Researcher: The target is uL23, a protein of the large ribosomal subunit, from the Patescibacteria group.

Target sequence: MTTLILKKPHLSEKATFLKEKNNAYVFVVDKTANKKTVAQEIKRLYKVEVSDVRIVNLPKKPKNLGKTRGFSAGFKKAIVYIKTGQAINIV

Starting minibinder, 94 residues: SEDEREFERLWDLYVDDFEPRFVARIYVVKEGGHSRAEKRAIRREIRSLQRMSASMKRRLRKLNYDPDDVQPFIDNVDVVDEVLEDLLTRLANQ

A model of the two together, with the target as the first chain:
């Protein structure tokens, strides 16, 4: 579960390929993630220095359905700022 | 009810339209190296997203709907607003 805190990245390979200017990356993260755990996991997985993390939480869709969507509802996003000059290579 | 339908429309608008555009602008600004014309277009889109976020919050505040669902939505959009301002600052400094 710890490694699943980062569910999937929203990265442009073109930006990584053409320029080494990757200050911000967007990840879908587990609902239990917070700024500290995201920063630690990114540092562990990608060996980069994290300068800031901002969490964006999407509220649940109207619960008229009465059910959580489990881990497939990865609506929590993390905007991860990496130290200038470093980059994350997902591919 | 009308309020439930409106909340659902706002939720769908955020997920289907607003958020993808917001995320795209993060990556576009990060890429850098834009011409003056490109910067104007990028700034225009970010300003459009700011207007959209303000509209969504205004519509959310008018709802007669469970505050425990509405307030977290507003709080989320407030975080997005902070990021949008950061993007404008970064763009201006490029």

Where is the site?

Modeller: It spans several target strands and their adjoining loops. Every structure here is computed, and every effect on binding is estimated from those models rather than measured.

Researcher: True or false: editing binder Trp11 to Ile, in helix 1, would outperform the starting design.

Modeller: False, it is predicted to underperform. Ile replaces a broad ring with a smaller, branched side chain, but neither design docks reliably, so contacts cannot explain the drop.

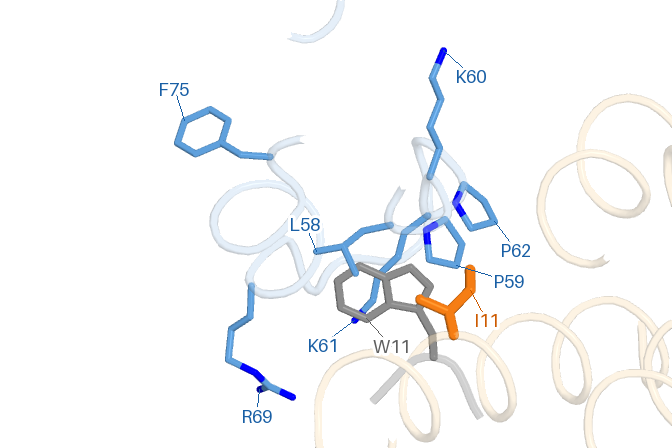
Trp11 to Ile, with the old side chain gray, the new one orange and target residues, including Leu58 and Lys61, blue. Here and below, any dashes link polar atoms that lie close in one sampled model; the text counts only contacts that most of the models share.

Researcher: Does Trp11 to Tyr strengthen binding?

Modeller: No, predicted binding stays about the same. The placement remains uncertain, though an aromatic ring may preserve something that Ile cannot. Trp11 stays.

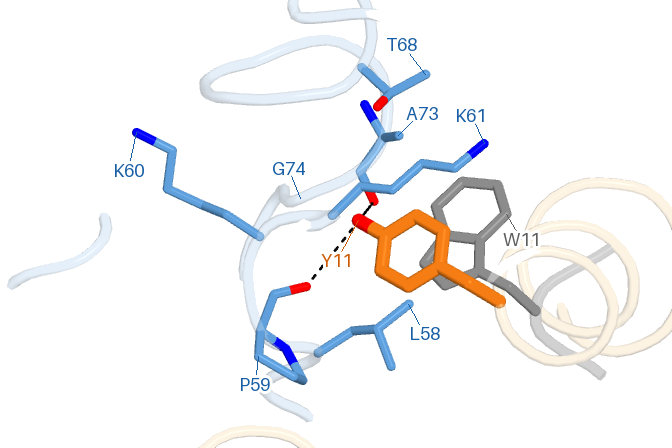
Trp11 to Tyr, near target Leu58, Pro59 and Lys61.

Researcher: Is the binder improved by Asn76 to Phe, in helix 3?

Modeller: It appears not; modelled binding worsens. A small polar amide becomes a bulky hydrophobic ring, with no trustworthy pose to show why that hurts.

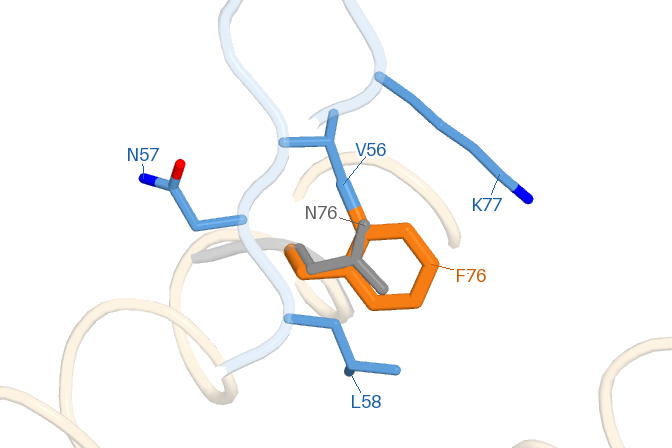
Asn76 to Phe, near target Val56 and Asn57, with the old binder overlaid on the new pose.

Researcher: Is binding diminished by Glu82 to Arg, also in helix 3?

Modeller: Yes, the prediction is weaker. Positive charge may suit this lysine- and arginine-rich target poorly, but neither version has dependable contacts to confirm that.

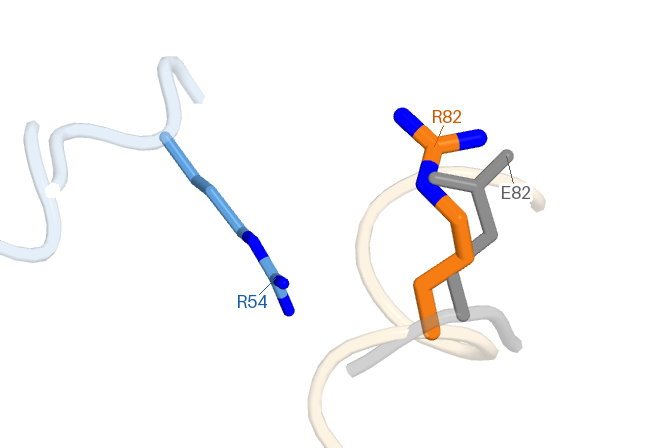
Glu82 to Arg, beside target Arg54.

Researcher: True or false: Trp11 to Ala would beat the starting design.

Modeller: False, it is expected to fall short. Contacts are again uncertain, but with Ala and Ile worse and Tyr level, position 11 seems to prefer an aromatic ring.

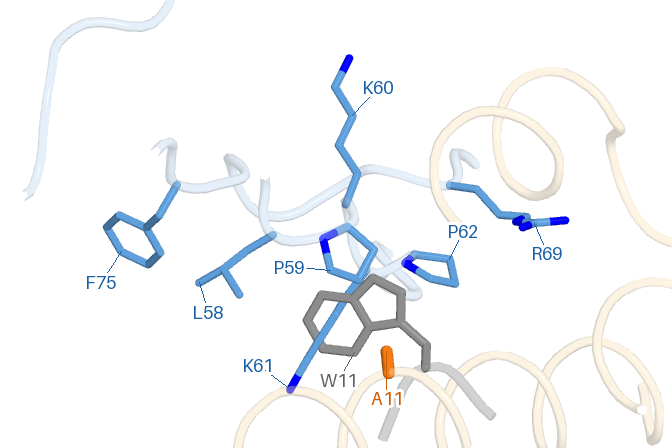
Trp11 to Ala, near target Leu58, Pro59 and Lys61.

Researcher: Does Phe22 to Trp, in helix 1, strengthen binding?

Modeller: Yes, it strengthens predicted binding. The previously unsettled binder takes a defined position, with Trp22 against target Val56 and Ile79. The larger ring plausibly covers this hydrophobic strand surface better. This becomes the working design.

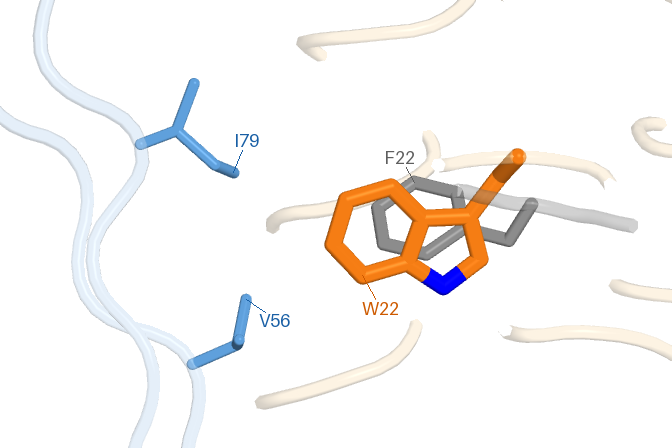
Phe22 to Trp, with target Val56 and Ile79.

Researcher: Is the working design improved by Phe7 to Leu, early in helix 1?

Modeller: It appears not; computed binding worsens greatly. Phe7 rests on target Pro62, whereas the Leu variant has no reliable placement. Aromatic faces stack well on proline, which Leu probably cannot reproduce.

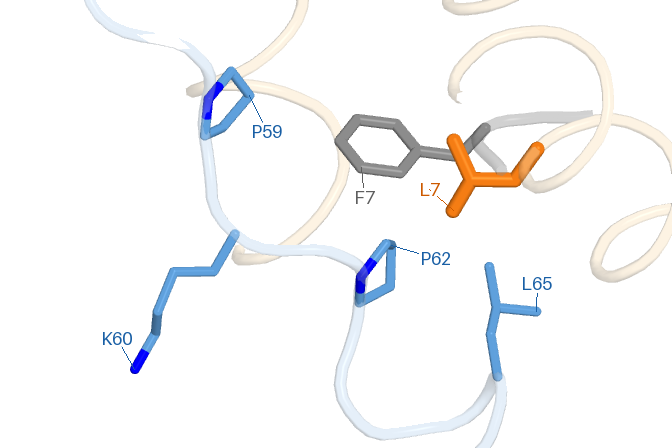
Phe7 to Leu, near target Pro59, Pro62 and Leu65.

Researcher: Is binding diminished by Pro72 to Tyr, in helix 3?

Modeller: Yes, sharply, in the prediction. Pro72 only grazes target Asn57, yet with Tyr the docking becomes uncertain. That slight contact explains little; the added bulk may not fit, or proline may help shape the helix.

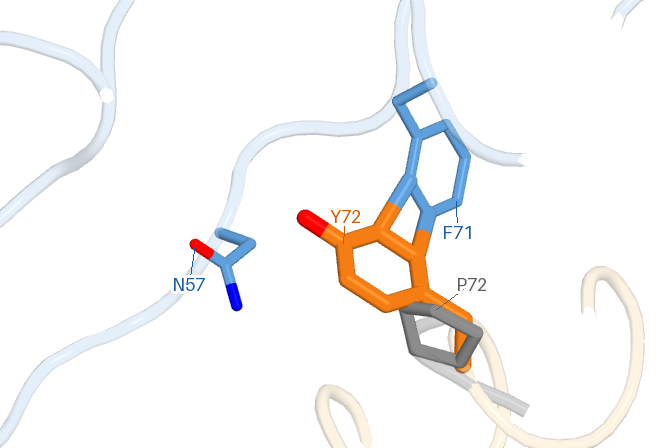
Pro72 to Tyr, with target Asn57 and Phe71.

Researcher: True or false: Glu4 to Asp, in helix 1, would outperform the working design.

Modeller: False, it is predicted to do far worse. Glu4 just brushes target Asn64, and Asp leaves no settled pose. The charge is unchanged, so shorter reach or Asp's poorer fit to helices may matter, but the contacts do not say.

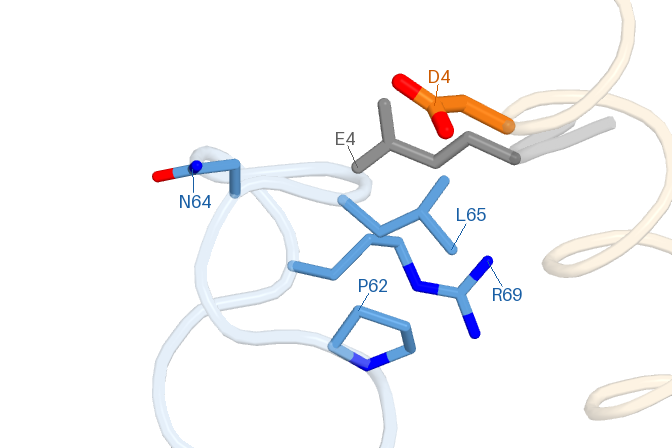
Glu4 to Asp, near target Pro62, Asn64 and Arg69.

Researcher: Does Phe7 to Ser strengthen binding?

Modeller: No, modelled binding gets much weaker. Small, polar Ser removes the ring that covers target Pro62, and the binder loses its defined position. Since Leu also fails, hydrophobicity alone seems insufficient here.

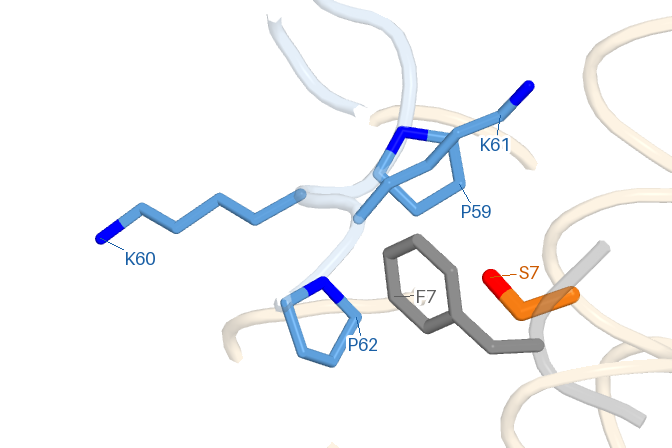
Phe7 to Ser, near target Lys61 and Pro62.

Researcher: Is the binder improved by Glu19 to Arg, midway along helix 1?

Modeller: It appears not; predicted binding falls steeply. Glu19 lies against target Lys77 and forms a salt bridge with it. The Arg variant cannot be placed reliably, likely because attraction turns into repulsion.

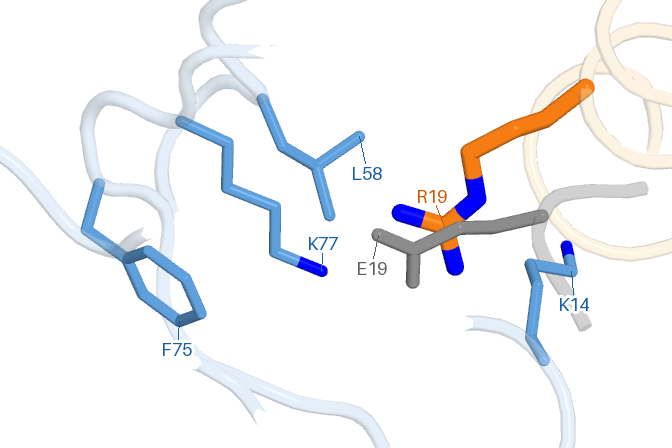
Glu19 to Arg, near target Phe75 and Lys77.

Researcher: Is binding diminished by Glu8 to Ala, in helix 1?

Modeller: No; it is greatly enhanced in the model. Glu8 touches target Lys61 without forming a salt bridge, and Ala keeps that contact. Ala may avoid the cost of partly burying a charge while also stabilizing the helix. Ala8 joins Trp22 in the working design.

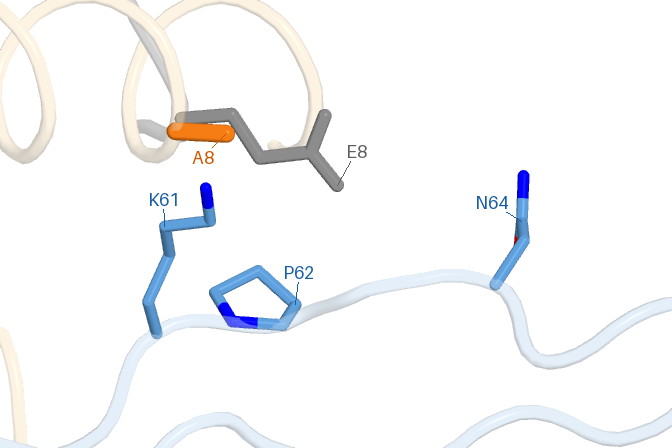
Glu8 to Ala, with target Lys61, Pro62 and Asn64.

Researcher: True or false: with Ala8 in place, Phe7 to Leu would outperform the working design.

Modeller: False, it is again predicted to be far worse. As in the earlier round, replacing the ring on target Pro62 leaves the docking unresolved. The neighbouring Ala8 does not compensate.

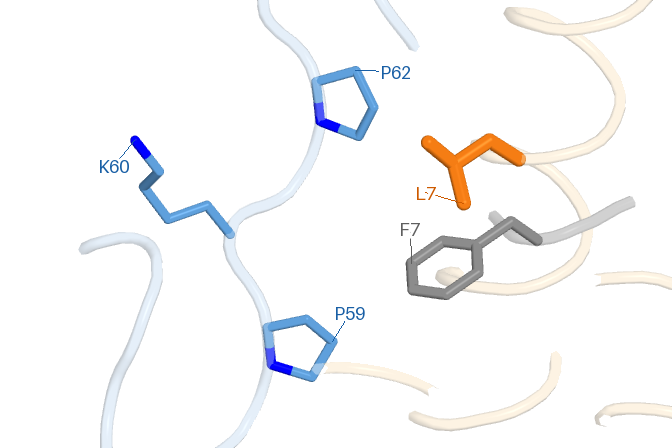
Phe7 to Leu, with target Pro59, Lys60 and Pro62.

Researcher: Does Tyr27 to Trp, late in helix 1, strengthen binding?

Modeller: No, computed binding gets weaker. Tyr27 sits against target Tyr25 and hydrogen bonds to the backbone of target Val26. Trp keeps the Tyr25 contact and reaches target Pro9 and Ile90, but loses the bond, which may be worth more than the extra packing. Elsewhere, binder Val15 meets target Phe75, and binder Trp22 leaves target Val56.

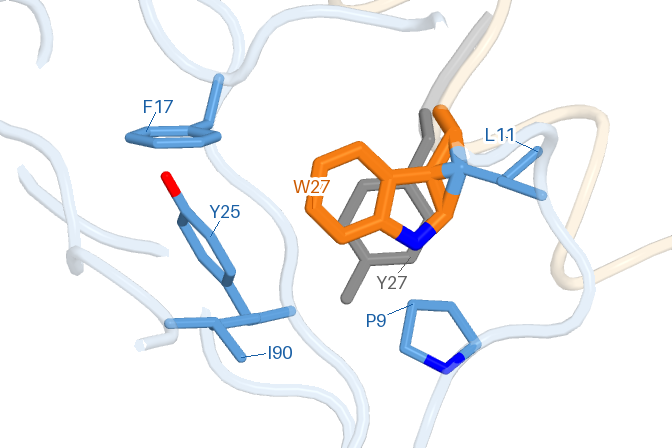
Tyr27 to Trp, near target Pro9, Tyr25 and Ile90, with the old binder overlaid on the new pose.

Researcher: Is the binder improved by Arg90 to Lys, in helix 3?

Modeller: It appears not; the prediction hardly changes. Both long, positive side chains lean on target Asn22, which probably explains the tie. Arg90 stays.

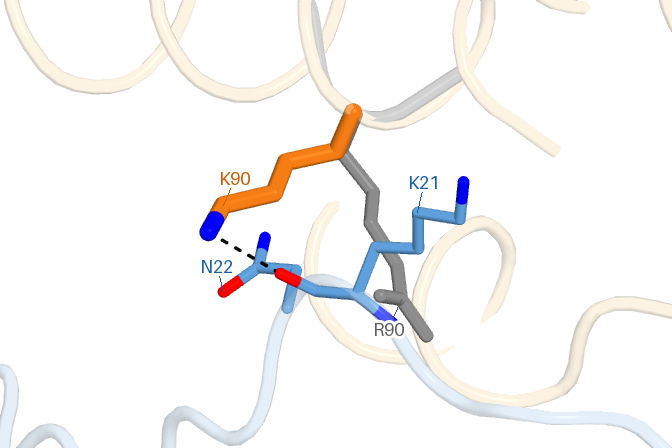
Arg90 to Lys, near target Lys21 and Asn22, with the old binder overlaid on the new pose.

Researcher: Is binding diminished by Lys30 to Asn, in helix 1?

Modeller: No; predicted binding is enhanced. Asn keeps Lys30's contact with target Asn23 and adds a hydrogen bond to the backbone of target Ala24, suggesting that a short amide suits this strand. Binder Asp86 gains a hydrogen bond to target Tyr81, and binder Arg90 trades packing against target Asn22 for a hydrogen bond to Asn23. Binder Val15 and Trp22 shift contacts as in the Tyr27 round, so the new bonds are the likelier explanation. Asn30 is kept.

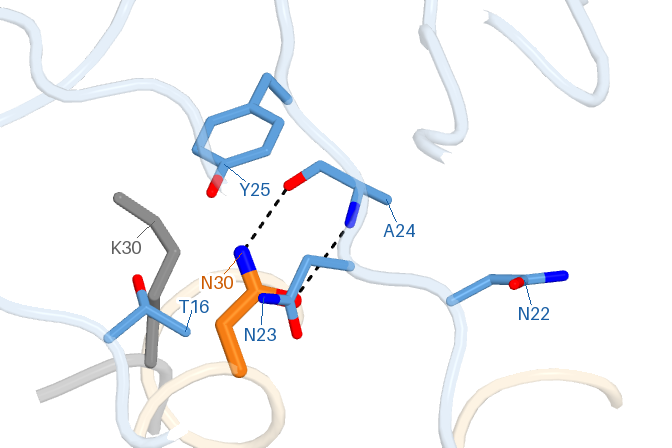
Lys30 to Asn, near target Asn23, Ala24 and Tyr25.

Researcher: Which design comes out best overall?

Modeller: The one combining Phe22 to Trp, Glu8 to Ala and Lys30 to Asn. It has a confidently modelled interface and is predicted to bind far better than the start.

Its sequence: SEDEREFARLWDLYVDDFEPRWVARIYVVNEGGHSRAEKRAIRREIRSLQRMSASMKRRLRKLNYDPDDVQPFIDNVDVVDEVLEDLLTRLANQ

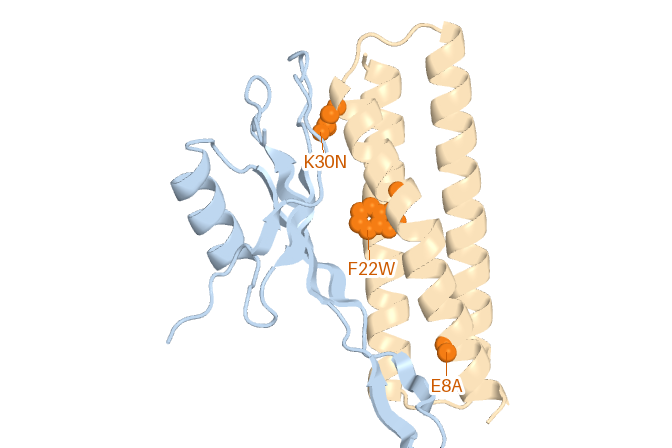
The final complex, with the target pale blue, the binder pale orange and the side chains that differ from the start as orange spheres.

Researcher: What does this target want from a binder?

Modeller: The predictions favor aromatic rings along binder helix 1: Phe7 on target Pro62, Trp11 on target Leu58 and Lys61, Trp22 on target Ile79, and Tyr27 on target Tyr25. They also favor small Ala at binder position 8. From helix 3, Phe73, Val79 and Val83 add hydrophobic packing, though no round tests them.

Polar groups pair with the target's backbone: binder Trp11, Tyr27, Asn30 and Asn76 hydrogen bond to target Pro59, Val26, Ala24 and Asn57, respectively. Acidic side chains meet its positive charges, with binder Glu4, Glu19 and Glu82 forming salt bridges to target Arg69, Lys77 and Arg54 in the final model.

On the binder, the predictions argue against reversing the charge at 19 or 82, shortening Glu4, removing the ring at 7 or 11, placing bulky rings at 72 or 76, and trading Tyr27's hydrogen bond for more surface contact.